# Reading a minibinder's interface with a winged helix-turn-helix domain

The target is a bacterial protein containing a winged helix-turn-helix domain, and the binder is a 66-residue minibinder. Every structure and outcome here is a computational prediction, and none comes from an experiment.

Target sequence: LAATRVRRGGQPVHLTATEFKLLARLVRQAGQVVTHRALLTDVWGADHAEHTHYLRLYMSQLRAKLEAEPAEPHWLLTEPGIGYRLRAGEEPG

Starting design: SNPREPKLDIILEDKSGRTIELSLRPKGNDAEVEVSFDGGKPIKVILPFKEAMEFVAILMELFAQQ

In silico complex, binder last:
Amino acid sequence: LAATRVRRGGQPVHLTATEFKLLARLVRQAGQVVTHRALLTDVWGADHAEHTHYLRLYMSQLRAKLEAEPAEPHWLLTEPGIGYRLRAGEEPG
Amino acid sequence: SNPREPKLDIILEDKSGRTIELSLRPKGNDAEVEVSFDGGKPIKVILPFKEAMEFVAILMELFAQQ
């Protein structure tokens, strides 16, 4: 895989390999909460399973690239204290 | 399609320069997925949202292994 991009407002924006893996992991279970531990383990490995501050930083970077309004995300949702979820369907707001 | 509607747009390029463009738009409980190979004519399919996301996930994973 040479490159991954997403479009924000019609403009292609490059994803790093880590950002791509994070997005792909959330897409695989779209609509379901993926826990902090599962995301950290699956993307960075078991050695990083407790590095939730690191995950928060990457999610913020991914939102900046993917969301029209990163502060009010549509796709990449936080489930406080639990993990993250990719929106599935027509959920309000 | 309304261009202001939420849309998930992913572009994958392998080492040989082949590309897949994936576009997913929510449509109630369903999703409209468009797939374009090498900038060609998009193929459009409507699937239940979960199945549409599984399809996208499979393509992302397959391309990551190329």

The binder's first strand pairs with a target strand, with Asp9, Ile11 and Glu13 making backbone hydrogen bonds along the target's stretch from Ala2 to Arg7. Binder Glu13 and Glu21 add salt bridges to target Arg5 and Arg7, respectively. The binder's helix lays Ala57, Met60 and Ala64 against the target helix bearing Phe20, Leu23, Ala24 and Val27. Binder Pro6, Leu8, Leu24, Pro26, Phe49 and Met53 gather around Trp75, in a target loop.

Each mutant is made from the incumbent, the best design so far, and compared with it.

## 1. P6N and L12I

Binder Pro6, in a loop, rests on target His74 and Trp75, while Leu12, in the first strand, contacts target Thr4 and Phe20. Swapping both brings a large predicted loss. The mutant has no reliable docked position, so neither new contacts nor individual blame can be assigned.

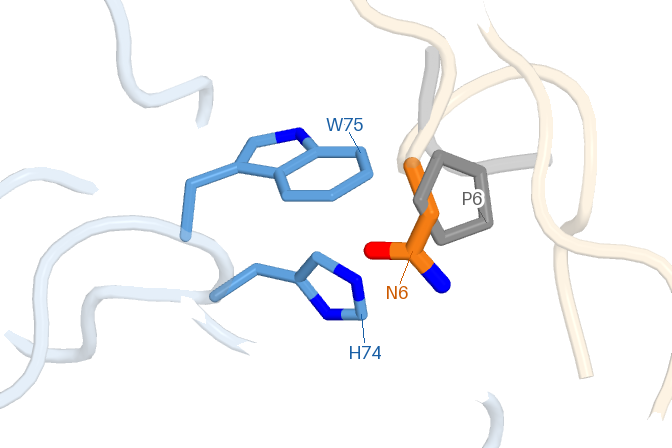
P6N beside target His74 and Trp75, with the mutant overlaid on the earlier pose, the old side chain gray, the new one orange and target residues blue. In every panel, a dashed line is a polar contact in that particular model; the text goes by what most predictions agree on, which may be fewer bonds.

## 2. M53F

Met53, on the binder's helix, lies against target Ala30, Trp75 and Leu86. With phenylalanine here, computed binding goes up, and M53F is kept. The ring contacts Ala30, Leu86 and Ala88, while both this position and binder Phe49 lose their packing on Trp75. A broad, rigid side chain probably fills this nonpolar patch better than flexible methionine.

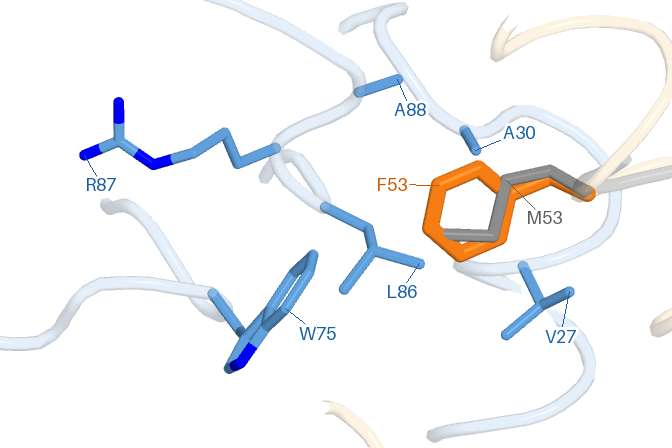
M53F among target Val27, Ala30, Trp75, Leu86, Arg87 and Ala88.

## 3. D9E

Asp9, in the binder's first strand, hydrogen-bonds to the backbone of target Arg7 and packs against that residue. The glutamate mutant ranks higher and becomes the incumbent. Its contacts with Arg7 are unchanged. Elsewhere, binder Phe49 regains Trp75, while Leu12 loses Phe20 and Ala57 loses Val27. The longer acid may approach arginine's positive charge more easily, though the contacts do not establish this.

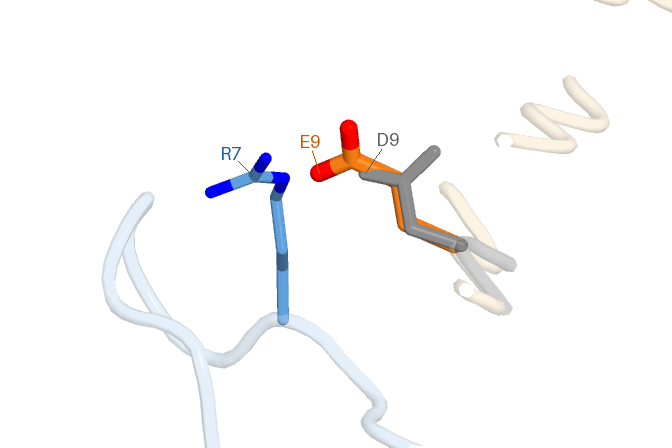
D9E next to target Arg7.

## 4. E9G and E13F

Both swaps fall in the binder's pairing strand. Glu9 sits against target Arg7, and Glu13 bonds to the backbone of Ala2 and Ala3 and forms a salt bridge with Arg5. The mutant is expected to be a far weaker binder, and its placement is uncertain. Two acids facing arginines are gone, and glycine may also loosen the strand, but these effects cannot be separated.

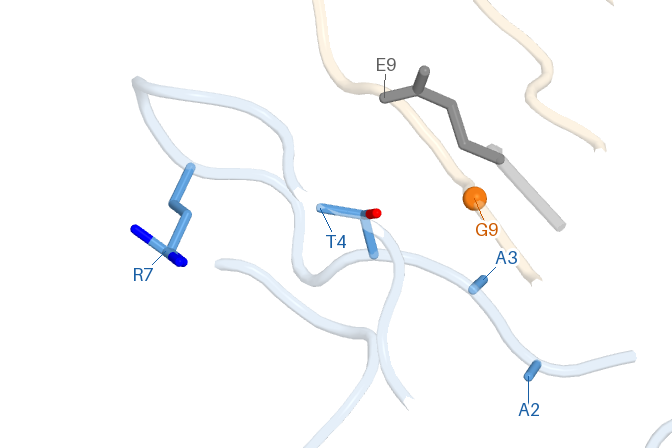
E9G with target Ala2, Ala3, Thr4 and Arg7.

## 5. P6T and E13D

Threonine replaces the binder proline lying on target His74 and Trp75, and aspartate replaces the glutamate bridging to target Arg5. Computed binding falls sharply, leaving no dependable model of the complex. Aspartate keeps the charge but may reach Arg5 poorly, although losing the proline could also be responsible.

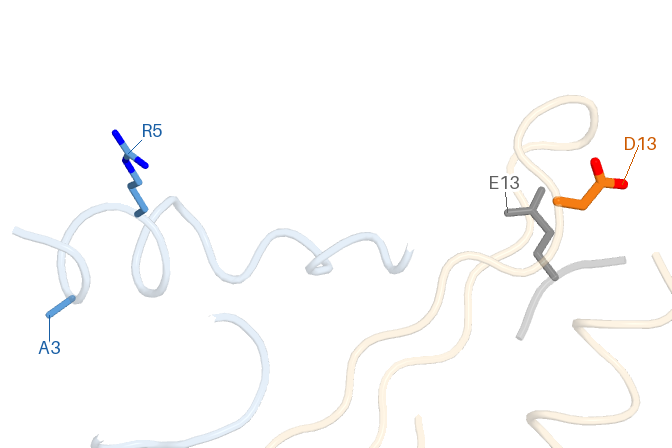
E13D near target Ala3 and Arg5.

## 6. I10F

Ile10, in the binder's first strand, only grazes target Thr4, Arg5, Val6 and Leu23. The phenylalanine mutant ranks lower. Its ring packs against Leu23, but neighboring Glu9 loses its backbone hydrogen bond to target Arg7. The added bulk may pry the paired strands apart, costing more than the new contact returns.

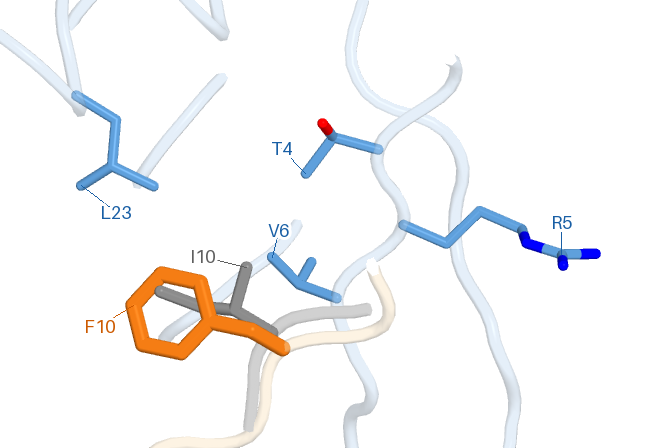
I10F beside target Thr4, Arg5, Val6 and Leu23.

## 7. P6T

Here the only swap is at binder Pro6, which leans on target His74 and Trp75. The result is a predicted loss. Threonine scarcely reaches either ring, and binder Phe49 leaves Trp75, although Leu12 and Ala57 recover their contacts with the target helix. Proline probably helps by stiffening the loop and offering a nonpolar face to the aromatics. This loss is smaller than in mutant 5, suggesting that E13D added harm there.

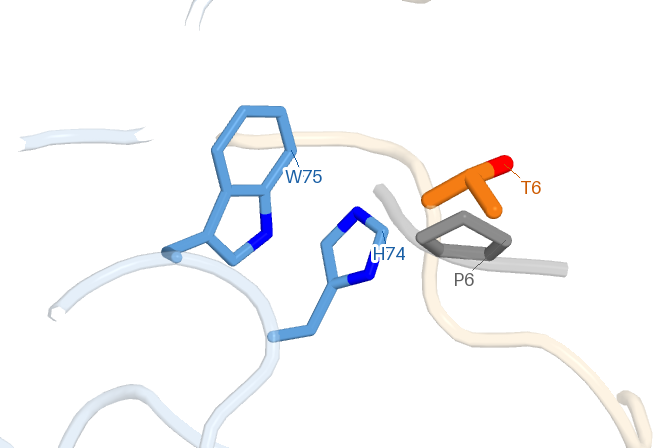
P6T alongside target His74 and Trp75.

## 8. E61T

Glu61, on the binder's helix, just brushes target Arg28. With threonine in its place, the mutant ranks about level, and the incumbent stays. Thr61 has no consistent contact with the target. Opposite charges that barely meet seem to contribute little.

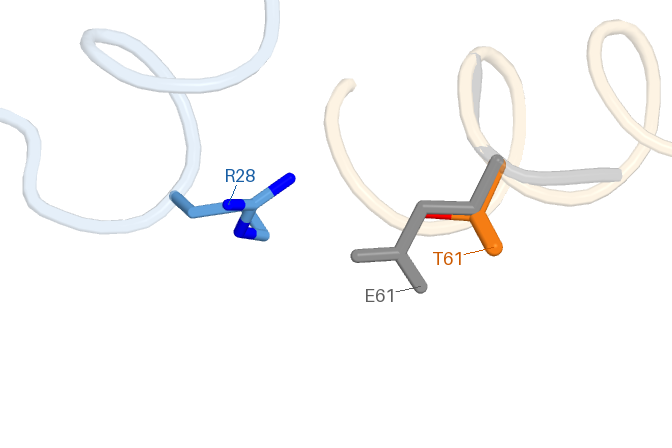
E61T near target Arg28.

## 9. A64I

Ala64, near the end of the binder's helix, touches target Phe20. The isoleucine mutant is predicted to bind more weakly. Ile64 still contacts Phe20, but other packing shifts: binder Leu12 trades Thr4 for Phe20, Ala57 gains Val27, and Phe49 loses Trp75. A bulky, branched residue may nudge the helix out of place where alanine lets it sit close.

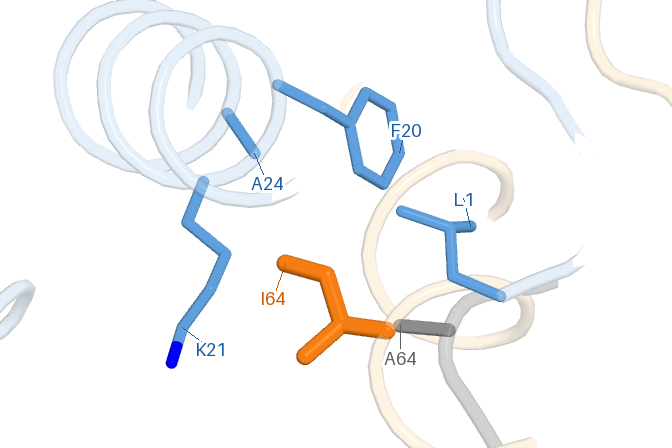
A64I with target Leu1, Phe20, Lys21 and Ala24.

## 10. V56K

Val56, on the binder's helix, packs against target Val27. Lysine here sends computed binding far down, and no convincing complex emerges. The likely cause is a long, charged side chain forced into a nonpolar contact, where it would give up water without finding a partner.

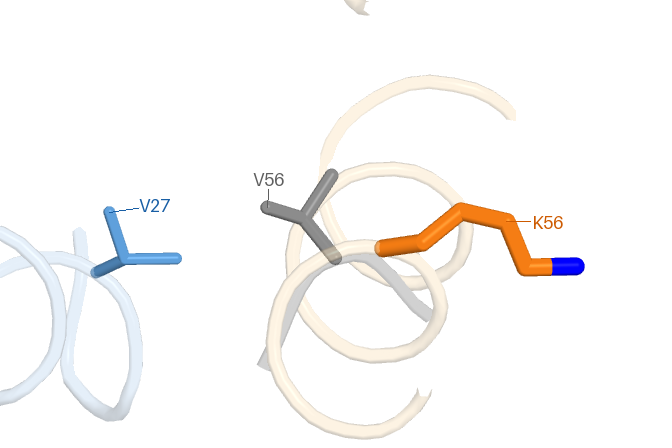
V56K facing target Val27.

## 11. K27E and F49A

Lys27, in the binder's second strand, makes no lasting target contact, whereas Phe49, on its helix, covers target Trp75, Ala88 and Gly89. Together the swaps give a predicted gain, and both are carried forward.

Glu27 also stays clear of the target, and Ala49 barely reaches Ala88. Binder Glu5 gains a hydrogen bond to His74, though it also nears the like-charged target Glu90. Binder Leu12 regains Phe20, and Phe53 gives up a contact with Trp75. Removing the ring may let the binder settle differently, or the charge reversal may help at a distance. Neither swap can be credited alone.

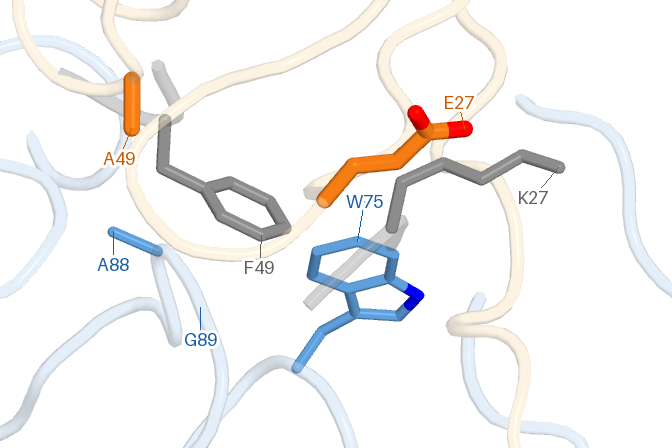
F49A and K27E, with target Trp75, Ala88 and Gly89.

## 12. L24E

Leu24, in the binder's second strand, now touches target Trp75 only lightly. The glutamate mutant ranks far lower and cannot be placed reliably. So faint a contact does not explain the drop. Leucine may support the binder's own core, or a charge may be poorly tolerated beside the tryptophan.

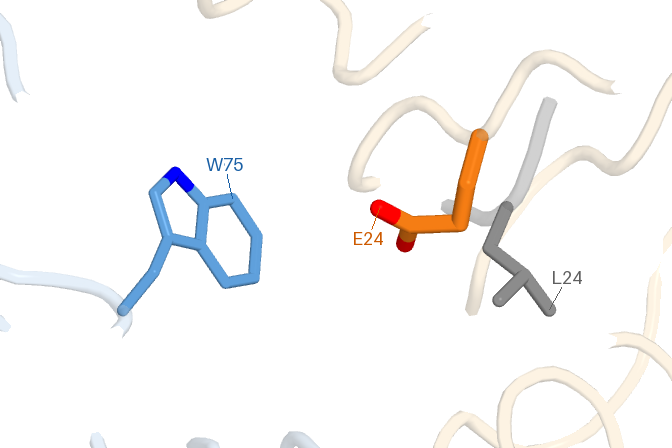
L24E near target Trp75.

## 13. P6N

Asparagine is tried alone at binder Pro6, still seated on target His74 and Trp75. This mutant is expected to be a weaker binder. Asn6 hydrogen-bonds to His74, while binder Glu5 loses its own bond there and moves away from Glu90. Binder Gln66 gains a backbone bond to target Leu1. As with threonine, a polar side chain seems a poor substitute for proline's shape and packing.

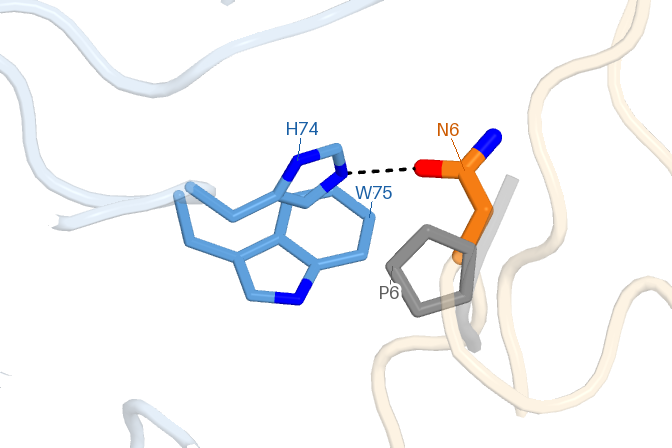
P6N beside target His74 and Trp75.

## 14. K15M

Lys15, in a binder loop, skims target Leu1. Methionine leaves computed binding essentially unchanged and is not adopted. Met15 packs against target Ala2, and binder Glu5 no longer lies close to Glu90. A small contact at the interface's rim apparently adds little.

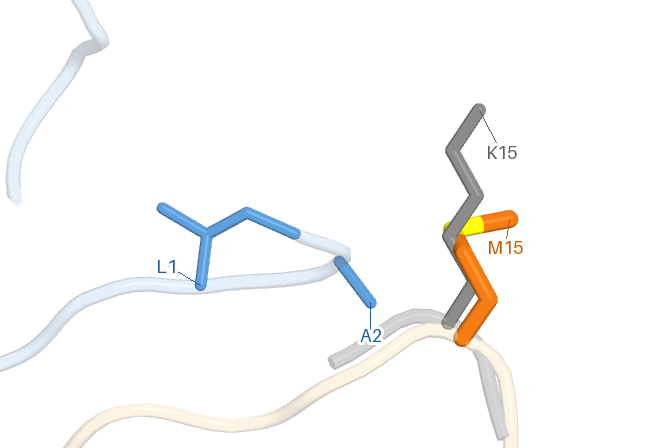
K15M near target Leu1 and Ala2.

## 15. L12I

Leu12, in the binder's first strand, rests against target Thr4 and Phe20. The isoleucine mutant is predicted to bind more tightly and takes over as the incumbent. Its partners are the same, so the contacts do not explain the gain, but isoleucine's branching near the backbone favors strands and may steady the pairing. This points toward P6N as the liability in mutant 1, although the surrounding sequence has since changed.

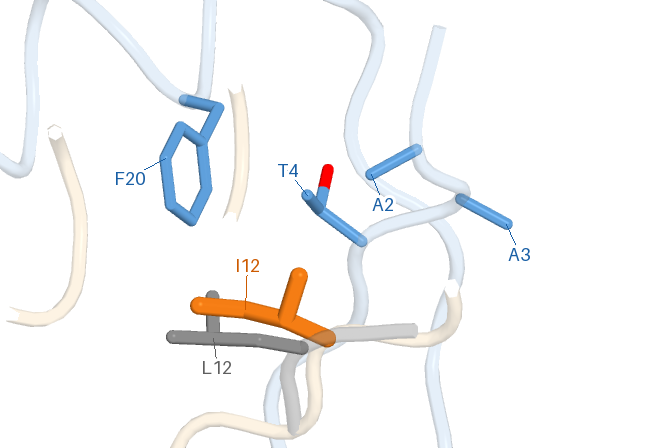
L12I with target Ala2, Ala3, Thr4 and Phe20.

## 16. I11R

Ile11, midway along the binder's pairing strand, bonds to the backbone of target Arg5 and packs against Arg5 and Arg7. Arginine here produces a large predicted loss, with no trustworthy pose. Isoleucine can lie along the nonpolar stems of those arginines, whereas another positive charge probably repels them.

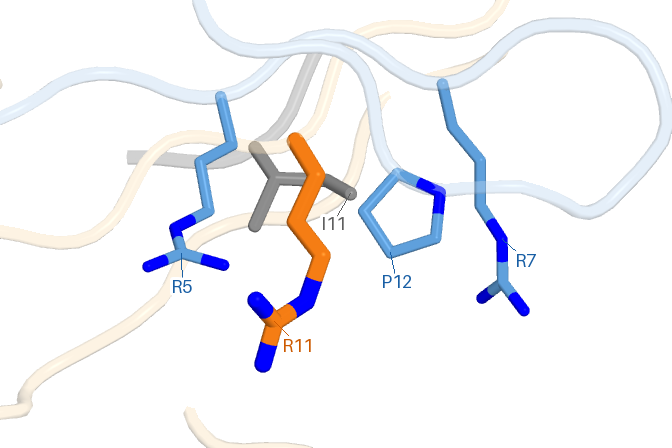
I11R among target Arg5, Arg7 and Pro12.

## The best design

Mutant 15 is the overall best, carrying D9E, L12I, K27E, F49A and M53F. It ranks far higher than the starting design, and its interface is confidently predicted. In this model, binder Glu9 forms a salt bridge with target Arg7, and Phe53 contacts Val27, Ala30, Trp75, Leu86 and Ala88.

Final sequence: SNPREPKLEIIIEDKSGRTIELSLRPEGNDAEVEVSFDGGKPIKVILPAKEAFEFVAILMELFAQQ

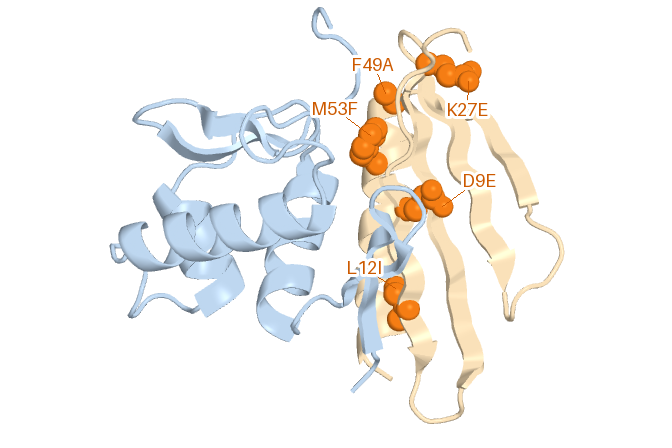
The final complex, with the target pale blue, the binder pale orange and side chains that differ from the start as orange spheres.

## What this target wants

Along target Ala3 to Arg7, the predictions favor a paired strand with isoleucine at binder positions 11 and 12, and glutamates facing the arginines. Glutamate outranks aspartate at 9. The bridges from Glu13 and Glu21 persist, though neither residue is swapped alone.

Against the target helix from Phe20 to Val27, they favor nonpolar side chains of fitting size: Val56, the untested Met60 and a small Ala64. Around Trp75 and Leu86, they favor proline at binder position 6, leucine at 24 and an aromatic ring at 53, with Leu8 and Pro26 completing the patch. The ring at 49 is dispensable, at least alongside K27E, and the swaps at 15 and 61 make little difference.

The predictions argue against a positive charge at binder position 11, lysine at 56, glutamate at 24, polar replacements for Pro6, and extra bulk at 10 or 64.